# Mutating a nanobody against a bacterial DUF5619 protein

The target was a bacterial DUF5619 domain-containing protein, modelled as this sequence: MTLYHIHLVMARNKEFPEGNVHRGYDIHAPLDADGHLDKAAWEKSPSSSTVMRFWDGERSALGYLVHHPKGGWAFDYDPADADDDETGFRLSSHIFKQGEYISIRDHGEDELHTFVIDAVTQVN

The starting binder was a nanobody: EVQLVESGGGLVQPGGSLTLSCAASGSIFSAPLMAWYRQAPGKKRELVAGITPENDPFYMDSVKGRFTISRDNAKNSVYLQMNSLRAEDTAVYYCAAFQHDDEGGRRFYWGQGTLVTVSS

The two are predicted to dock like this:
Amino acid sequence: MTLYHIHLVMARNKEFPEGNVHRGYDIHAPLDADGHLDKAAWEKSPSSSTVMRFWDGERSALGYLVHHPKGGWAFDYDPADADDDETGFRLSSHIFKQGEYISIRDHGEDELHTFVIDAVTQVN
Amino acid sequence: EVQLVESGGGLVQPGGSLTLSCAASGSIFSAPLMAWYRQAPGKKRELVAGITPENDPFYMDSVKGRFTISRDNAKNSVYLQMNSLRAEDTAVYYCAAFQHDDEGGRRFYWGQGTLVTVSS
Repeated sequence: MTLYHIHLVMARNKEFPEGNVHRGYDIHAPLDADGHLDKAAWEKSPSSSTVMRFWDGERSALGYLVHHPKGGWAFDYDPADADDDETGFRLSSHIFKQGEYISIRDHGEDELHTFVIDAVTQVN
Repeated sequence: EVQLVESGGGLVQPGGSLTLSCAASGSIFSAPLMAWYRQAPGKKRELVAGITPENDPFYMDSVKGRFTISRDNAKNSVYLQMNSLRAEDTAVYYCAAFQHDDEGGRRFYWGQGTLVTVSS
């Protein structure tokens, strides 16, 4: 299984006109040849796909990238440390390539944030 | 179940170094996601560093360049080398493991913690 390290940083927005490199995600995930999340590869070894949210230190969280039975990708954080899971808007159809943008919904706050893919690096 | 035991905490002067160790015992099915957290007095427990099953480390910005996480999967152990310690690093440090089981369940394990005090 080919795993990629995907580094996301907060894109430019009203609160942060230049974006925010201290808010984002480090994701380890299998990608297919087209750059989409590879569900079949994920199913073979779900525990290999991880996420770390970095959010100014205090809302940082660690967990797994999972595919829900309801048909969507989500970040499943430690229940003791994270308030809620997060879901990516149209994450299944997204191409994970440097410079692309993705949106992630904060489940607890129902708020959509946009991130830029800063790097995609093969890790194995 | 899984038990995590931290060691290596203590009193150290600013600029000093410590190595924390965490040994896991019990029913470990595969290399779990391992992490160090810390909790300073009056603060929430916060993530410090983690390391993937594939041995790829990650760090919070506050510790990048000063701390190094590593793991020994043969011993089910994780280590945190802490250099250039500062007063704000004073906290109880917890080892954590996050693991999936064969039936899709998720298990999260904490250690009991080891105190690190950075004081002149």

Residues are numbered sequentially along each chain, without an antibody numbering scheme. Every structure and binding verdict here came from computation rather than experiment.

The site lay across several target strands, carrying H28, T50, M52, L62, G63, Y64 and D76. It also took in the helical residues S47 and S48 and a loop from Y77 to P79.

At the start, binder L33 in CDR1 and F98 in CDR3 lay against target G63 and Y64. In CDR2, binder D56 hydrogen-bonded to target H28, while binder F58 joined framework residues L47 and M60 around target M52. In CDR3, binder R106 formed a salt bridge with target D76. Each design was built from, and compared with, the best so far, called the template.

## Design 1: L33->R, F58->R, Y59->H and F108->L

Together, these mutations gave a far worse binder in the prediction. In the template, binder L33 had covered target L62, G63 and Y64, and binder F58 had met target M52 and L62. Binder Y59 in CDR2 had grazed target M52, and F108 in CDR3 had rested on target D78.

The variant could not be placed reliably, so its contacts were unknown. Burying charged arginines against nonpolar surface was a plausible cost, but no single mutation could be blamed.

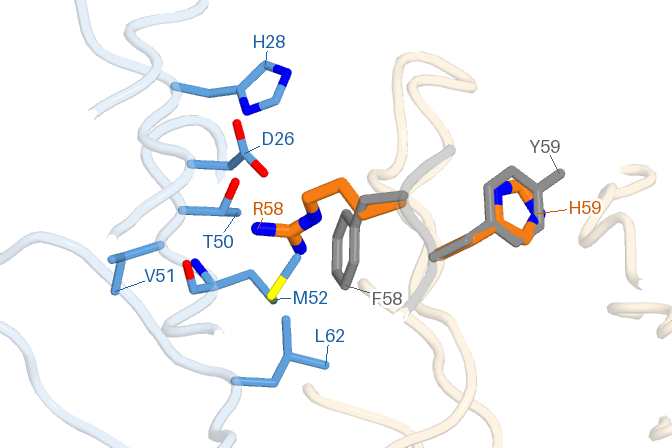
F58->R and Y59->H laid onto the template's pose near target H28, M52 and L62, with old side chains gray, new ones orange and target residues blue. The close-ups each come from a single predicted structure, whose polar contacts are dashed; the text goes by what most predictions agree on, which may be fewer bonds.

## Design 2: P53->T

The P53->T variant's predicted affinity for the target decreased. Binder P53 in CDR2 had brushed target S47 and T50, whereas threonine found no lasting contact. Binder E54 also left target L3, although binder P32 gained contact with target S47 and Y64. Proline restricts the backbone, so its value may have lain in shaping the loop.

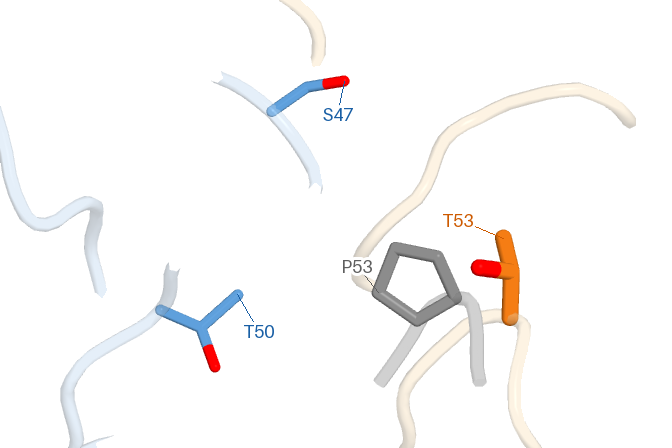
P53->T beside target S47 and T50.

## Design 3: E54->A

With E54->A in place, the binder was predicted to bind about the same. Binder E54 in CDR2 had leaned on target L3, which alanine scarcely reached. Neither that contact nor the negative charge seemed to contribute much. The mutation was not kept.

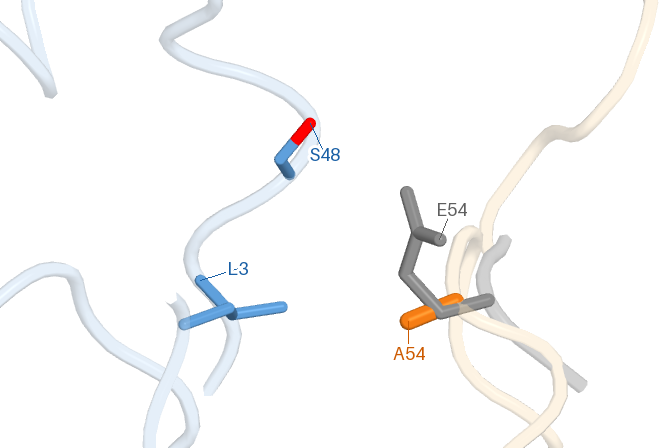
E54->A beside target L3 and S48.

## Design 4: L33->I, E54->R, D56->G and R106->G

Following these mutations, the target was expected to be bound less well than by the template. Binder I33 preserved leucine's packing and made a backbone hydrogen bond to target Y64, while binder R54 added a hydrogen bond to target S48.

The glycines, however, gave up the salt bridge to target D76 and the hydrogen bond to target H28, which binder N55 took over. Framework M60 and D61 lost their contacts too. These losses, perhaps with the added flexibility of glycine, may have outweighed the gains.

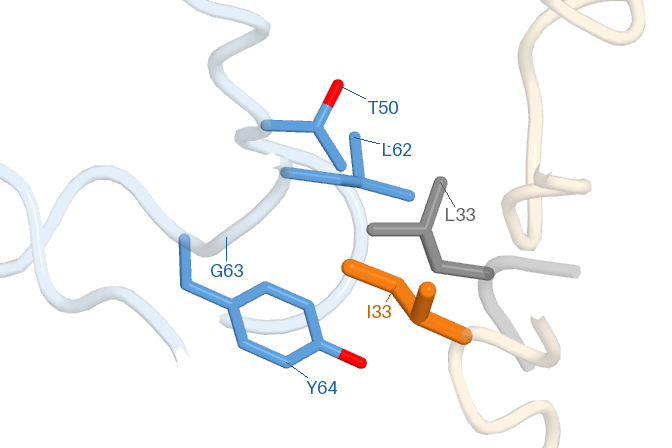
L33->I against target T50, L62, G63 and Y64.

## Design 5: P53->N, F98->V, H100->N and F108->H

In terms of modelled binding, these mutations made the binder inferior to the template. In CDR3, binder F98 had covered target G63, Y64 and Y77, while binder H100 and F108 had met target Y64 and D78, respectively.

No dependable pose emerged to show what replaced those contacts. Shrinking F98 may have removed useful surface, but the design also lost the CDR2 proline, whose replacement had been unfavorable in design 2.

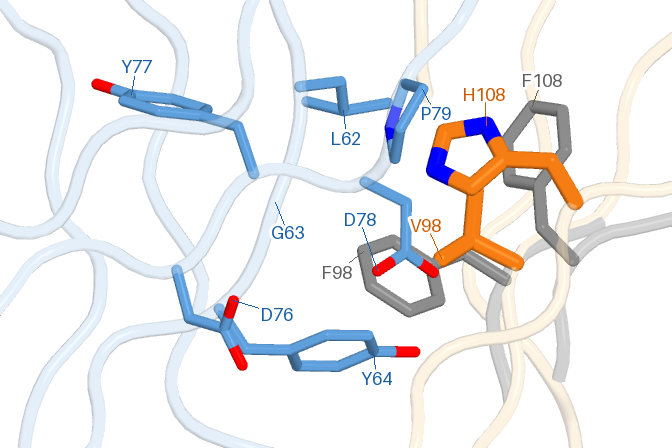
F98->V and F108->H near target G63, Y64, Y77 and D78.

## Design 6: F58->N

The computed verdict on F58->N was essentially unchanged binding. Binder F58 had touched target M52 and L62, and the smaller, polar asparagine retained only M52. An aromatic ring therefore appeared dispensable here. The starting nanobody remained the template.

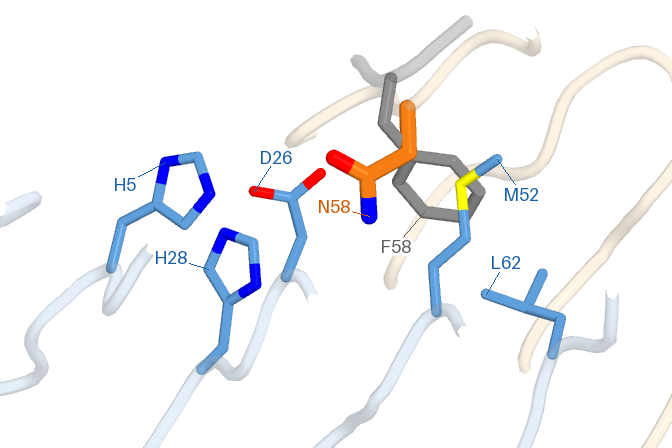
F58->N near target D26, H28, M52 and L62.

## Design 7: Q99->H

Q99->H gave a better binder in the prediction. This CDR3 position only skimmed target Y64, before and after, so its own contacts did not explain the gain.

Nearby, binder H100 gained packing on target P46 and S47, and binder R106 on target Y64. Histidine may have helped indirectly by changing how the loop presented its neighbors. This design became the template.

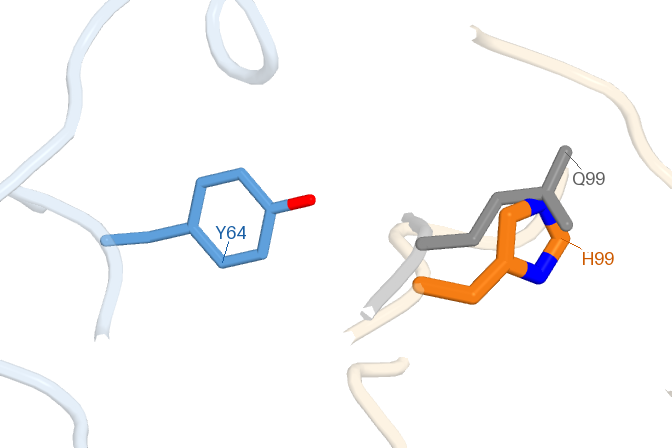
Q99->H beside target Y64.

## Design 8: L33->I, E54->K, F58->L and F98->L

This variant's predicted affinity for the target decreased. Binder K54 still met target L3, and binder L58 added target H28 to the D26 and M52 contacts that phenylalanine made in this template.

The losses lay elsewhere. Binder I33 kept its packing but lacked the backbone hydrogen bond to target Y64. Binder F98 had spanned target L62, G63, Y64, Y77 and D78, whereas leucine reached only G63 and Y64. Losing the broad ring was a reasonable explanation, though it was not tested alone.

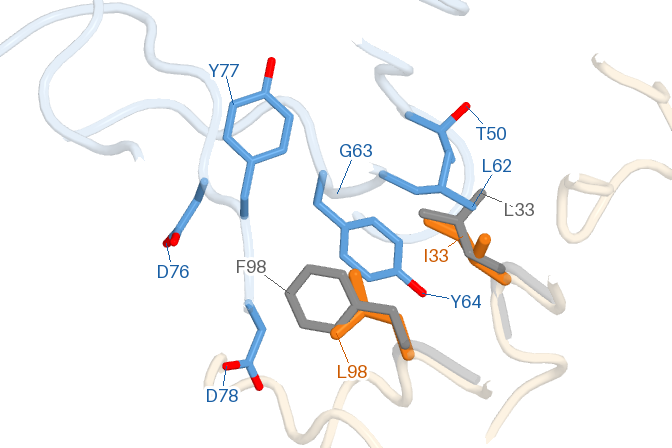
F98->L and L33->I near target L62, G63, Y64, Y77 and D78.

## Design 9: P32->D

With P32->D in place, the binder was predicted to bind the target worse. Both proline and aspartate at this CDR1 position made only glancing contact with target Y64.

Binder H100 and R106 lost the contacts gained in design 7. New ones appeared, from binder Y37, T52 and H100 to target D78, T50 and V66, respectively, but apparently did not compensate. The template kept its proline.

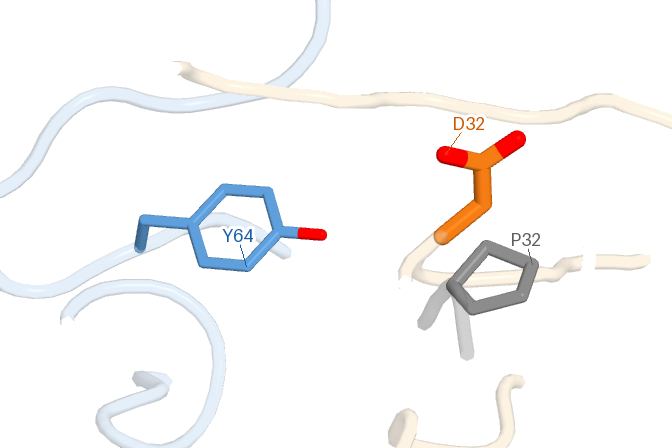
P32->D beside target Y64.

## Design 10: D56->I, F58->M, R106->W and F108->L

Following these mutations, the target was expected to be bound better than by the template. Binder I56 gave up the hydrogen bond to target H28 but packed against both H28 and V123. Binder M58, flexible and nonpolar, fitted against target H28, M52 and L62.

Binder W106 lost the salt bridge but extended beyond target Y64 and D76 to Y77, D78 and P79. Binder L108 largely withdrew from target D78, and binder F98 and H100 shed some packing. Broader nonpolar coverage plausibly repaid the lost polar bonds, although no mutation could be credited alone. All four entered the template.

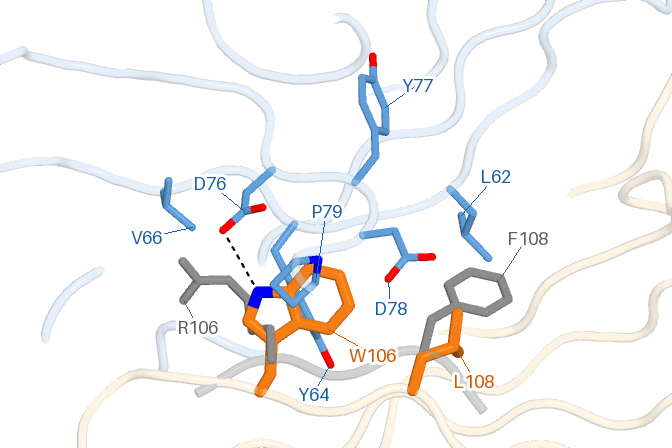
R106->W and F108->L near target Y64, D76, Y77, D78 and P79.

## Design 11: P53->F, I56->F, H100->L and W106->Q

For modelled binding, these mutations left the binder inferior to the template. Binder F56 retained target H28 and V123, and binder L100 added target P46. Binder F53 found no stable partner, and its neighbor E54 again left target L3.

Binder Q106 hydrogen-bonded to the backbone of target D76 and Y77 but packed only against Y64. Those bonds may have been a poor exchange for tryptophan's large surface, though losing P53 could also have contributed.

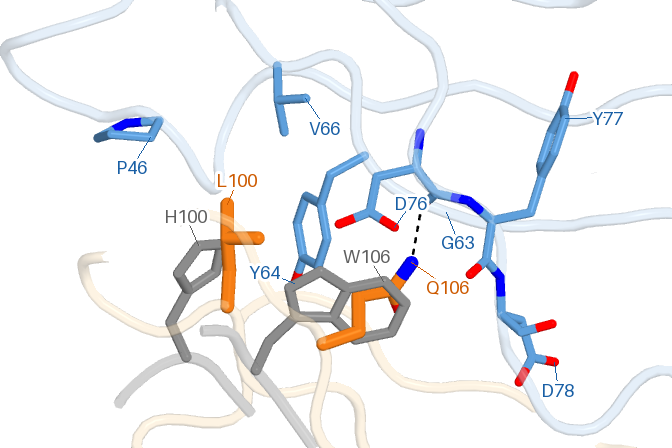
W106->Q and H100->L near target P46, Y64, D76 and Y77.

## Design 12: P32->D

The computed verdict on P32->D was improved binding. Binder P32 had no persistent contact in this template, and aspartate merely brushed target Y64. Around it, binder A31 gained a backbone hydrogen bond to target S47, binder H100 hydrogen-bonded to target Y64, and binder F98 regained target G63.

The same mutation had been unfavorable before the changes of design 10. Its effect thus seemed indirect and dependent on the surrounding loops, showing that a rejected mutation can merit another test on a new template. D32 was carried forward.

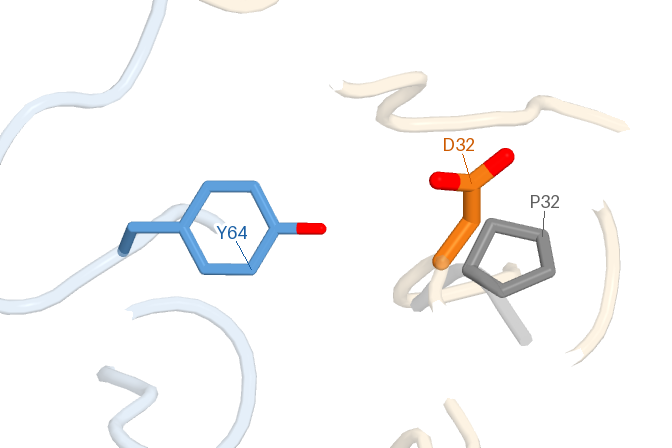
P32->D next to target Y64.

## Design 13: Y59->M

Y59->M brought no appreciable change in predicted binding. Both binder side chains only grazed target M52, consistent with a peripheral position. Framework L47 lost a backbone hydrogen bond to target S60 without evident cost. The template retained tyrosine.

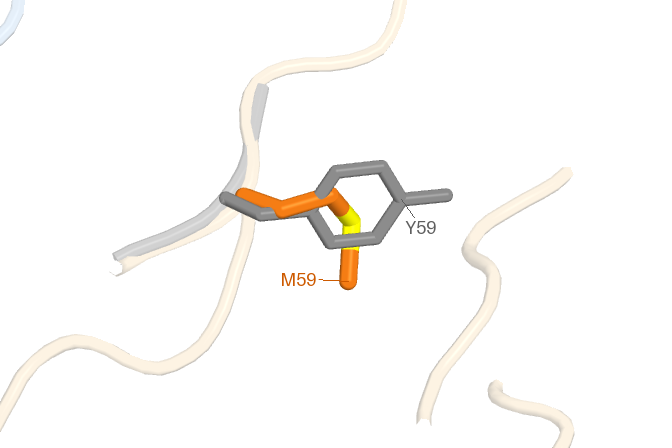
Y59->M, with no target residue close enough to be drawn.

## Design 14: A31->Q

The A31->Q variant's predicted affinity was roughly maintained. In CDR1, glutamine preserved alanine's backbone hydrogen bond to target S47 and added one through its side chain. Such bonds compete with water, which may explain why it brought no clear gain. The mutation was not adopted.

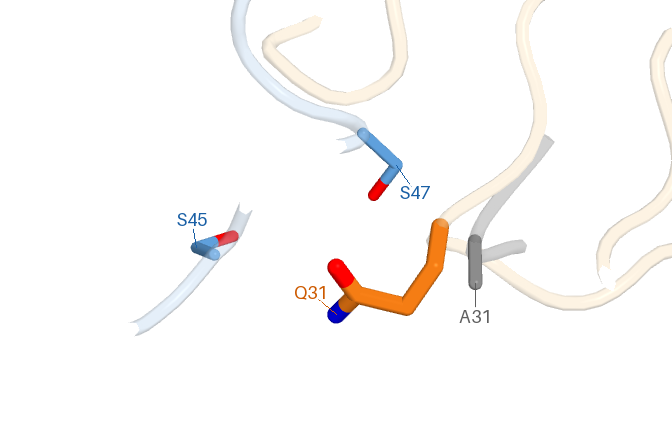
A31->Q beside target S45 and S47.

## Design 15: A31->H

With A31->H in place, the binder was predicted to bind about as well as the template. The backbone hydrogen bond to target S47 persisted. Since alanine, glutamine and histidine fared alike, this position probably worked through its main chain. Alanine stayed.

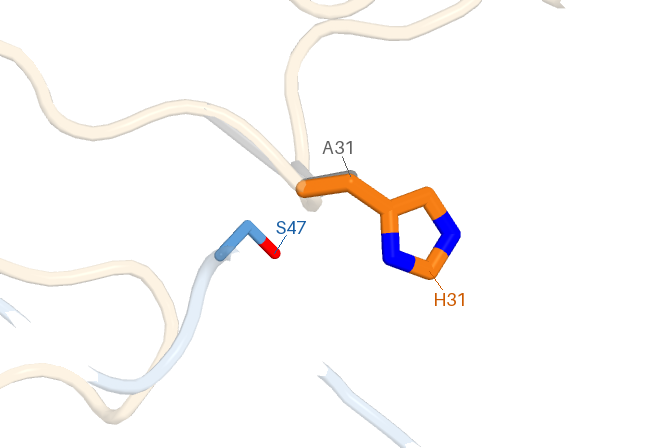
A31->H beside target S47.

## Design 16: L33->G, G50->H, M58->E and Y59->N

Following these mutations, the target was expected to be bound far less well than by the template. Binder G33 lost leucine's packing across target T50, L62, G63 and Y64, along with the backbone hydrogen bond. Binder E58 kept target M52 but exchanged H28 and L62 for a salt bridge with target R59, which binder N59 also grazed.

In CDR2, binder H50 pressed against target L62 and Y64 and hydrogen-bonded to the latter, where glycine had hardly made contact. The pose shifted, and binder L47 and I56 lost contacts. Removing bulk in one place and adding it in another may have unseated the binder.

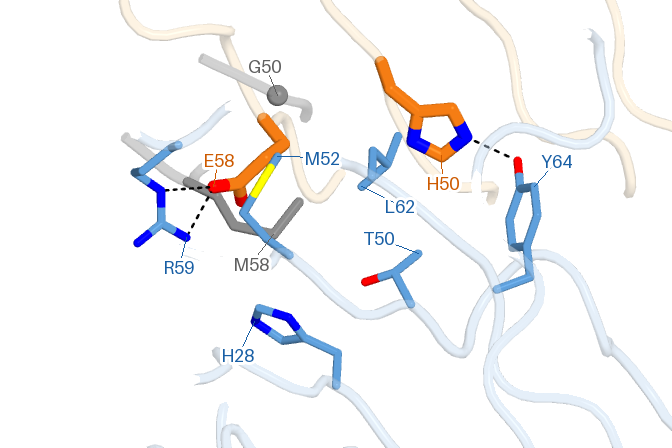
M58->E and G50->H near target H28, M52, R59, L62 and Y64.

## Design 17: D32->T, L33->V, A35->L and I56->V

In terms of modelled binding, these mutations made the binder far inferior to the template. No trustworthy pose was obtained, so any explanation was tentative.

The valines shortened side chains that had reached the target's L62 to Y64 strand and its H28 and V123. Binder A35 in CDR1 had lain just within reach of target L62, where leucine might have caused crowding. The design also gave up binder D32.

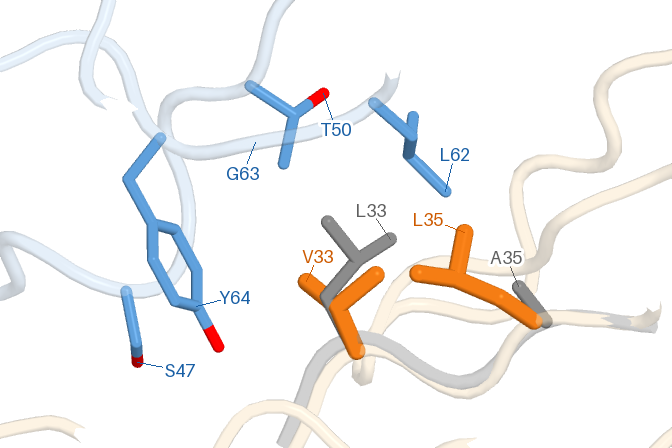
L33->V and A35->L laid onto the template's pose near target T50, L62, G63 and Y64.

## The resulting nanobody

Design 12 was the best overall and was predicted to bind far better than the start, with a confidently modelled interface. It carried P32->D, D56->I, F58->M, Q99->H, R106->W and F108->L.

Its sequence was: EVQLVESGGGLVQPGGSLTLSCAASGSIFSADLMAWYRQAPGKKRELVAGITPENIPMYMDSVKGRFTISRDNAKNSVYLQMNSLRAEDTAVYYCAAFHHDDEGGWRLYWGQGTLVTVSS

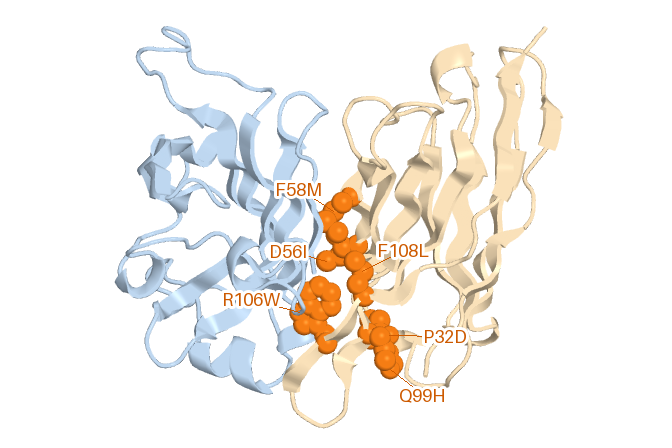
The whole final complex, with the target pale blue, the binder pale orange and side chains that differ from the start as orange spheres.

## What this target wants from a binder

The predictions favored broad, mostly nonpolar coverage. Binder L33 and F98 covered the target strand from L62 to Y64, with binder H100 hydrogen-bonding to Y64. The large aromatic W106 extended the binder across target D76 to P79. Binder I56 and M58, with framework L47 and M60, supplied nonpolar side chains around target H28, M52 and V123. Support for I56, M58, W106 and L108 applied only to the group.

The predictions also favored binder residues that seemed to shape the loops: proline at 53, histidine at 99 and, once that group was present, aspartate at 32. Binder positions 31, 54 and 59 tolerated the single mutations tried, and position 58 did not need a ring.

Designs that replaced binder L33 or P53, or shrank the side chains at 98 or 106, were all predicted to bind worse, though most carried several mutations. The models argued against giving up that packing in return for an extra hydrogen bond or salt bridge.